# Reading a nanobody interface, mutation by mutation

The target was a DUF4258 domain-containing protein from Ectothiorhodospiraceae: MTKDGIGHPLGRGDATRLIHELARNADVTRIFSGHARQRMVERQVHADWVDQVLREGHVDQVRQENGSWRYRVVHVDPWGRTAVVTAIPDPLHLVIVTVTRSE

The starting binder was a nanobody (VHH) of 122 residues: QVQLQESGGGLVQAGGSLRLSCAASGNLDGIYFMGWYRQAPGKERELVAGILSSGFTIYADSVKGRFTISRDNAKNTVYLQMNSLKPEDTAVYYCAVLKLARRGSGSYDDYWGQGTQVTVSS

Computed backbone of the complex, before any changes:
């Protein structure tokens, strides 16, 4: 598999559908970066909220950063807005790069 | 071990069609992804289309609406139907398979076919 093994960049719609598929697939490994884990503690973002964003959110931003394509997934609930920035190095890995939440 | 046998390449005029086939054999337990990549001279290999074990399909933007990936599970064969071919589609097309090394480990082995040449003339 090449470094960009799934044909980056994906359009927002295609990225949304793929992230939903990967989030629901038990064989897919989620990798939380140290930065993402730190942000979740700082902002009191529960892992279940991240899961909900990945399963039900939509991609609202596609950006290239440090040679890697990033997809920001957003989900709004009655208490606020959660955004999860992801990378997809291959069809078996979903990297959680950072998490933000605003109320 | 997985062996991949590709077929269906050739020379075609712009606007024409080709169908590529890739038959997998050997130890096929744990195949998660089957797909087609292509490489033109002087360019990096790129994904064309892929299909996950769930049936979910992925396409490069440049081929959407023109190419269709499908799989015959009984024959362990993946197909790429290529319609409305353009000179820009000229490349060596490779079949690739991702096989899980162990469920839940995040590790996989990849297997590649030998490649089949597709040439689209103007």
């Amino acid at each position: 598999m090449t470094k960009d093994g799934i044909g980056h960049p994906l359009g927002r719609g295609d990225a949304t559908r793929l992230i939903h598929e990967l989030a629901r697939n038990a064989d897919v490994t989620r990798i939380f970066s140290g930065h993402a884990r730190q942000r979740m503690v700082e902002r009191q973002v529960h892992a279940d909220w991240v899961d909900q964003v990945l399963r039900e959110g939509h991609v609202d931003q596609v950006r290239q950063e440090n040679g890697s394509w990033r997809y920001r997934v957003v989900h709004v609930d009655p208490w606020g807005r959660t955004a999860v920035v992801t990378a997809i190095p291959d069809p078996l890995h979903l990297v959680i790069v950072t998490v933000t939440r605003s109320e | 071990q997985v062996q991949l046998q590709e077929s269906g390449g050739g020379l075609v005029q712009a606007g024409g069609s080709l169908r590529l086939s890739c038959a997998a054999s050997g130890n096929l337990d744990g195949i998660y992804f089957m797909g087609w990549y292509r490489q033109a001279p002087g360019k990096e290999r790129e994904l064309v289309a892929g299909i996950l074990s769930s049936g979910f399909t992925i396409y490069a933007d440049s081929v959407k609406g023109r190419f269709t990936i499908s799989r015959d599970n009984a024959k362990n064969t993946v197909y790429l139907q290529m319609n409305s071919l353009k000179p820009e589609d000229t490349a060596v097309y490779y079949c690739a398979v991702l096989k899980l090394a162990r469920r839940g480990s995040g590790s996989y082995d990849d297997y590649w076919g030998q490649g089949t040449q597709v040439t689209v003339s103007s």

Residues are numbered sequentially along each chain, with no antibody numbering scheme. The site combined the target's N-terminal loop (M1 to G7), a helix (D14 to L22), the stretch after it (N25 to T29), and a patch from D90 to H93. It offered nonpolar surface at M1, L18, P91 and L92, alongside the acids E21, D27 and D90.

All structures and binding effects here were computed, and however plausible, none was measured. Each mutant was built on the running best and compared with it.

## 1. L98K

Binder L98, in CDR3, lay against target M1 and P91. With lysine there, predicted affinity fell sharply, and no reliable binding pose emerged. A charged side chain probably suited these nonpolar neighbours poorly. Leucine stayed.

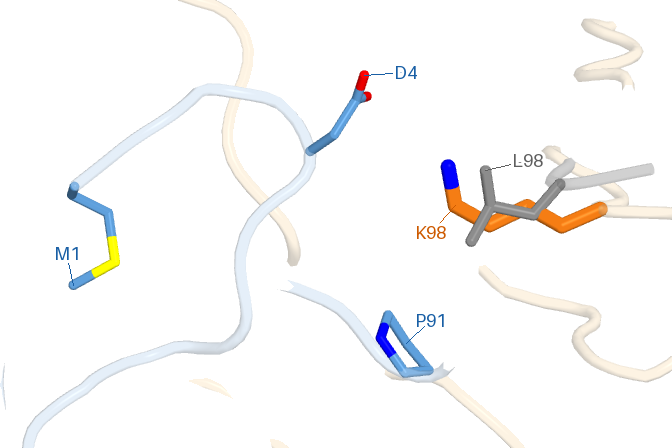
L98K beside target M1, D4 and P91, with the old side chain gray, the new one orange and target residues blue. These views use one predicted model apiece and draw its polar contacts as dashes; the text counts only contacts that most of the models share.

## 2. L52N

In CDR2, binder L52 rested on target E21. Asparagine came out far behind in the prediction and was dropped. The binder could not be placed with confidence, which suggested that a short, polar side chain could not replace leucine's nonpolar bulk.

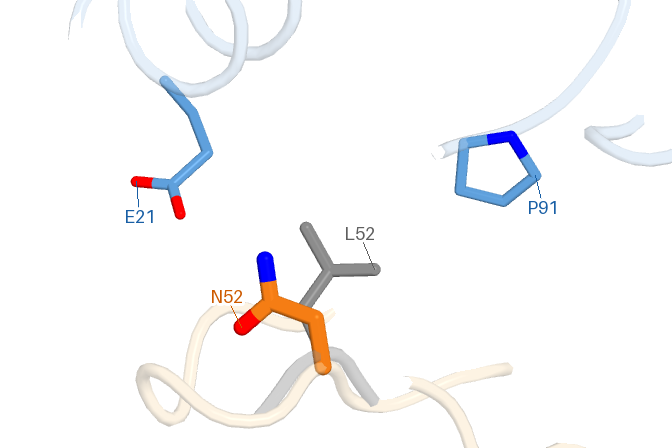
L52N overlaid on the earlier pose, with target E21 and P91.

## 3. Y32S

Binder Y32, in CDR1, hydrogen-bonded to target N25 and the P91 backbone while touching P91 and L92. Serine brought a large predicted gain, and this mutant became the running best.

S32 hydrogen-bonded to target D27 and sat against D27 and L92. Binder S53 also gained a hydrogen bond to D27, and binder L98 reached target L92. Removing the ring may have let the loops settle more closely around this patch.

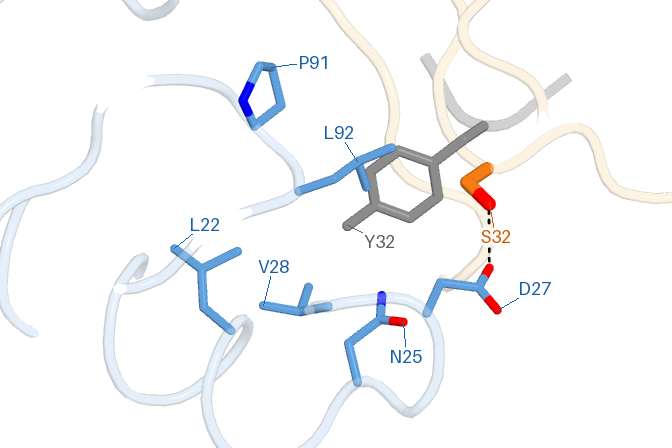
Y32S with target N25, D27, P91 and L92.

## 4. L52Y

Binder L52, whose contact was target E21, was changed to tyrosine. Predicted affinity rose, and the mutation joined Y32S in the running best.

Y52 lay against target L18, L22 and P91 and hydrogen-bonded to the P91 backbone. Tyrosine probably fitted because its ring could bridge nonpolar surfaces on the helix and the loop, while its hydroxyl supplied a polar tip.

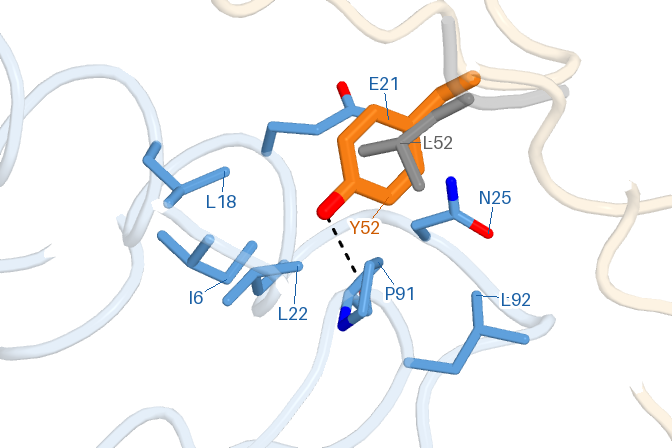
L52Y among target L18, E21, L22 and P91.

## 5. L98Q

Binder L98 now touched target P91 and L92. Glutamine was predicted to be severely damaging and was not kept. No dependable pose was found. Because glutamine is neutral, charge alone seemed unlikely to explain the lysine result, and polarity was the more plausible shared problem.

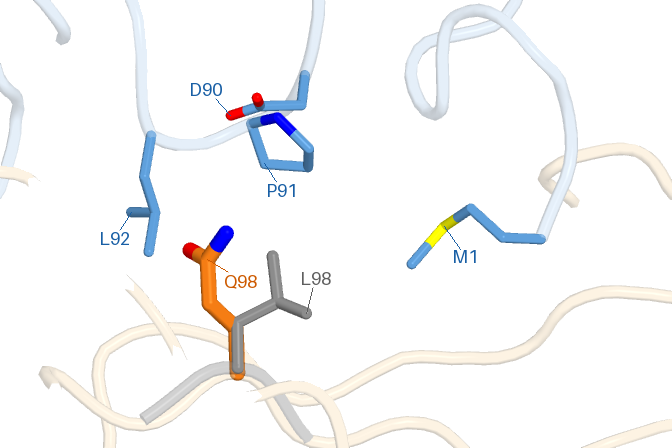
L98Q overlaid on the earlier pose, with target M1, D90, P91 and L92.

## 6. F56R

Binder F56, in CDR2, covered R17, L18 and E21 on the target helix. Arginine caused a large predicted loss, so phenylalanine remained.

The pose shifted, R56 met target N25 instead, and binder S32 lost its hold on target D27. Arginine could in principle have paired with E21, but this part of the helix apparently preferred a flat, nonpolar ring.

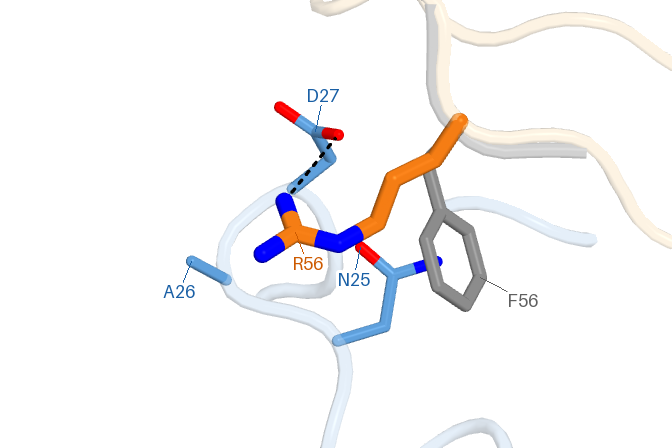
F56R with the old binder overlaid on the new pose, near target N25, A26 and D27.

## 7. G106D

Binder G106, in CDR3, made a backbone hydrogen bond to target H93. Aspartate left predicted affinity about level, and glycine was retained.

D106 only grazed target I31 and H93, while the backbone of binder S105 formed hydrogen bonds to target T29 and H93. The neighbour may have compensated for the missing bond.

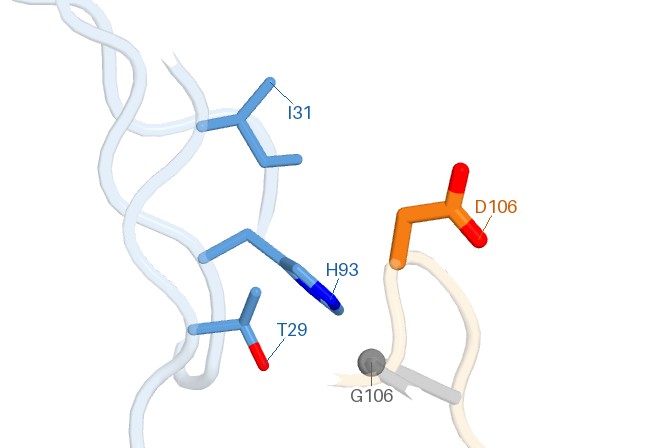
G106D near target T29, I31 and H93.

## 8. Y108W

Binder Y108, in CDR3, hydrogen-bonded to target D90 and lay across D90, L92 and H93. Tryptophan was predicted to be tolerated, with no clear advantage, so tyrosine stayed.

W108 covered the same residues, reached target M1, and hydrogen-bonded to H93 instead. Either aromatic side chain seemed able to serve this patch.

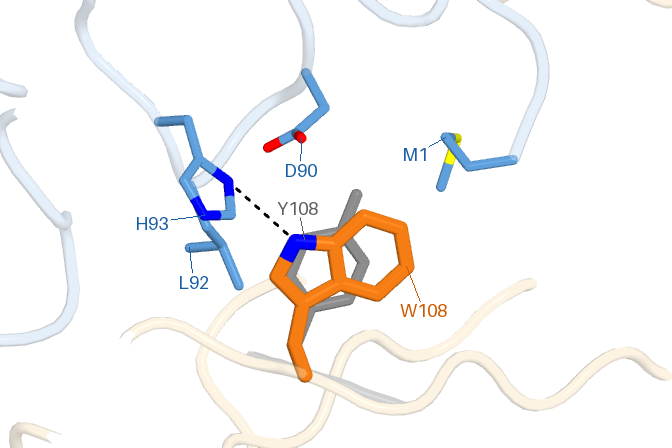
Y108W against target M1, D90, L92 and H93.

## 9. F56V

Valine replaced binder F56, which spanned target R17, L18 and E21. Predicted affinity was much lower, and the mutation was discarded.

V56 reached only E21, and binder Y37 lost its hydrogen bond to the target G5 backbone. Valine is nonpolar but was probably too short. Together with the arginine result, this pointed to a need for broad nonpolar coverage.

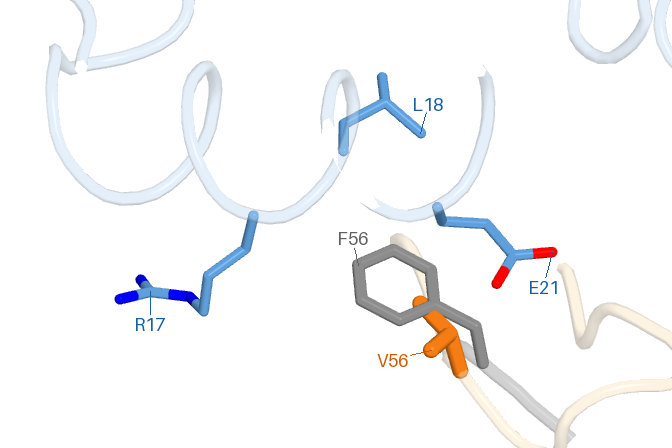
F56V beside target R17, L18 and E21.

## 10. F33Y

Binder F33, in CDR1, sat against target P91. Tyrosine came out ahead in the prediction and was carried forward, making the running best Y32S/F33Y/L52Y.

Y33 still touched P91 and made no new hydrogen bond. Aromatic rings often stack well on proline, but the contacts did not explain the hydroxyl's benefit.

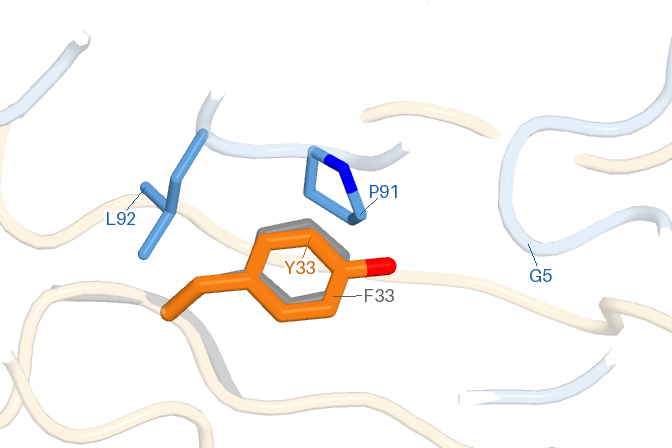
F33Y with target G5, P91 and L92.

## 11. Y33H

The binder's new Y33, resting on target P91, was exchanged for histidine. Predicted affinity fell steeply, and tyrosine was kept.

H33 still met P91, but binder Y37 and D110 lost their hydrogen bonds to the backbone of target G5 and M1, respectively. The smaller, more polar ring may have supported the surrounding interface less well.

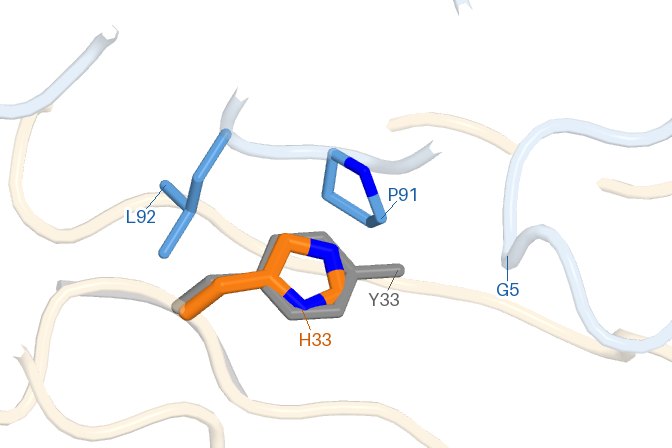
Y33H near target G5, P91 and L92.

## 12. S54N

Binder S54, in CDR2, hydrogen-bonded to target E21. Asparagine gave a predicted loss, leaving the running best unchanged. N54 bonded to the same partner, so the contacts offered no explanation, although the larger amide may have fitted less comfortably.

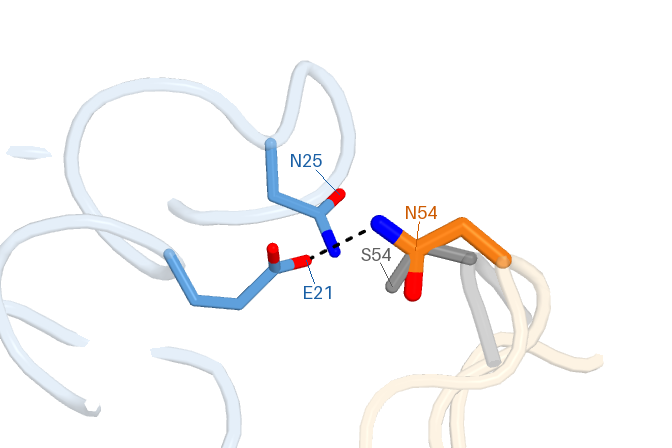
S54N beside target E21 and N25.

## 13. L98R

Arginine replaced binder L98, which by then touched target M1, P91 and L92. The mutant came out behind in the prediction and was set aside.

R98 formed a salt bridge with target D90 and kept L92, but gave up M1 and P91. The bridge may explain why the predicted loss was milder than with lysine or glutamine, though those were tried in earlier designs. None matched leucine.

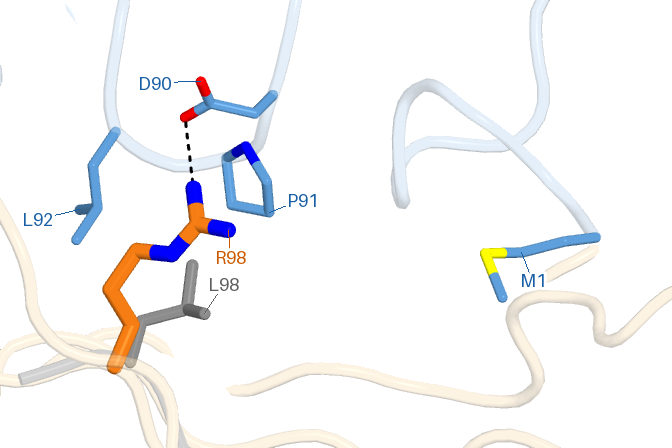
L98R among target M1, D90, P91 and L92.

## 14. Y52N

Binder Y52 linked target L18, L22 and P91 and hydrogen-bonded to the P91 backbone. With asparagine, predicted affinity was far lower, so tyrosine remained. As with L52N, no trustworthy pose emerged. The order of tyrosine, then leucine, then asparagine suggested that this position rewarded a large packing surface.

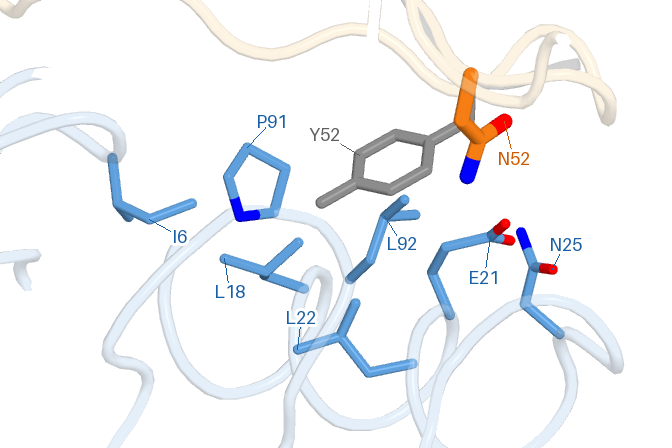
Y52N overlaid on the earlier pose, with target L18, E21, L22 and P91.

## 15. S32W

Binder S32 hydrogen-bonded to target D27 and touched D27 and L92. Tryptophan was predicted to be highly damaging and was rejected.

W32 met target V28 and L92 but lost D27. Both large aromatics had now trailed serine, consistent with a position that favored a small hydrogen-bond donor.

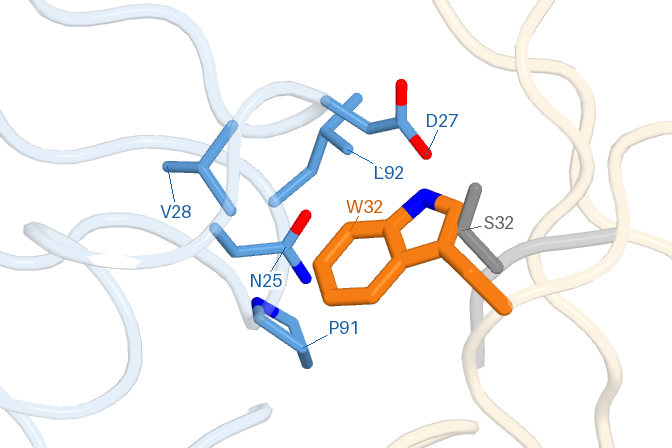
S32W with target D27, V28 and L92.

## 16. Y33L

Leucine took the place of binder Y33 against target P91. A large predicted loss followed, and tyrosine stayed.

L33 preserved the proline contact, but binder Y37 lost target G5, and binder R45 lost target T2. As with histidine, the hold on the N-terminal loop loosened, suggesting that a six-membered aromatic ring helped seat the binder.

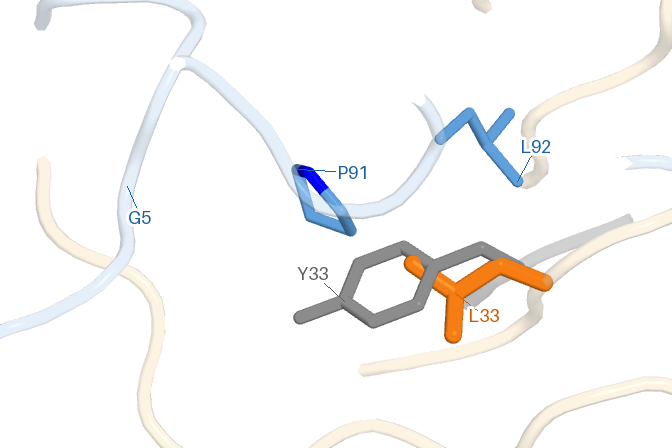
Y33L beside target G5, P91 and L92.

## 17. L100R

Binder L100, in CDR3, leaned on target D27. Arginine left predicted affinity essentially unchanged and was not adopted. R100 kept the contact and added a salt bridge to D27, whose value may have been offset by the cost of drawing both charges away from water.

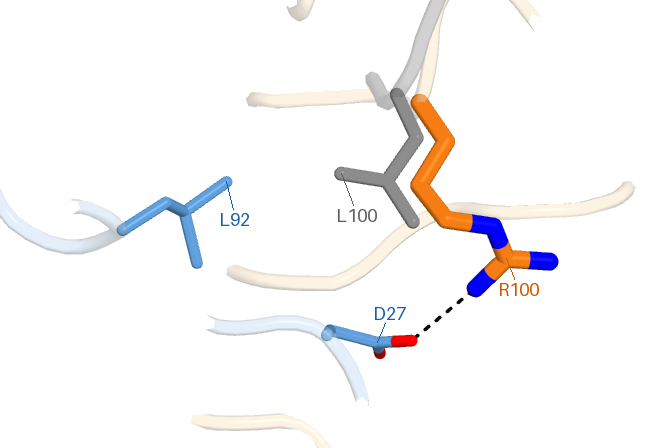
L100R near target D27 and L92.

## 18. L100S

Binder L100, still against target D27, was shortened to serine. The prediction was about even, and leucine remained. S100 scarcely reached D27. With three very different side chains faring alike, this position probably contributed little.

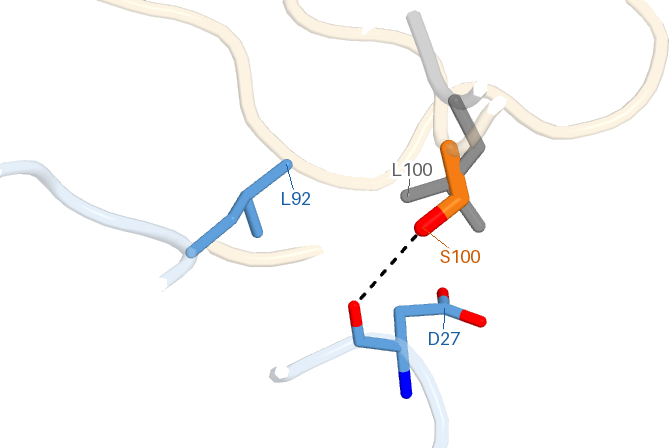
L100S with target D27 and L92.

## What the target wanted

The overall best was Y32S/F33Y/L52Y, with a confidently modelled interface and much higher predicted affinity than the start.

Its sequence was: QVQLQESGGGLVQAGGSLRLSCAASGNLDGISYMGWYRQAPGKERELVAGIYSSGFTIYADSVKGRFTISRDNAKNTVYLQMNSLKPEDTAVYYCAVLKLARRGSGSYDDYWGQGTQVTVSS

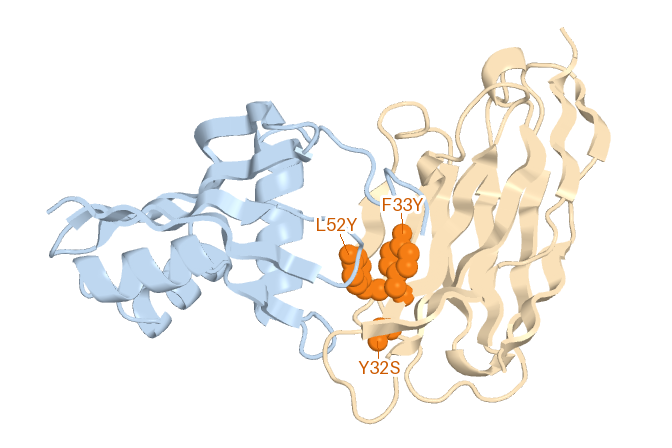
The final complex, with the target pale blue, the binder pale orange and the Y32S/F33Y/L52Y side chains as orange spheres.

The predictions favored aromatic and nonpolar side chains around target P91 and along the helix. On the binder, that meant tyrosine at 33 against the proline, tyrosine at 52 bridging to the helix, phenylalanine at 56 across the helix, and leucine at 98 against target M1, P91 and L92. Small hydrogen-bond donors did best at 32 and 54, where serines faced target D27 and E21.

Binder positions 100 and 106 tolerated the changes tried, and 108 accepted another large aromatic. The predictions argued against bulky rings at 32, histidine or leucine at 33, asparagine at 52 or 54, arginine or valine at 56, and polar or charged residues at 98, even one that gained a salt bridge.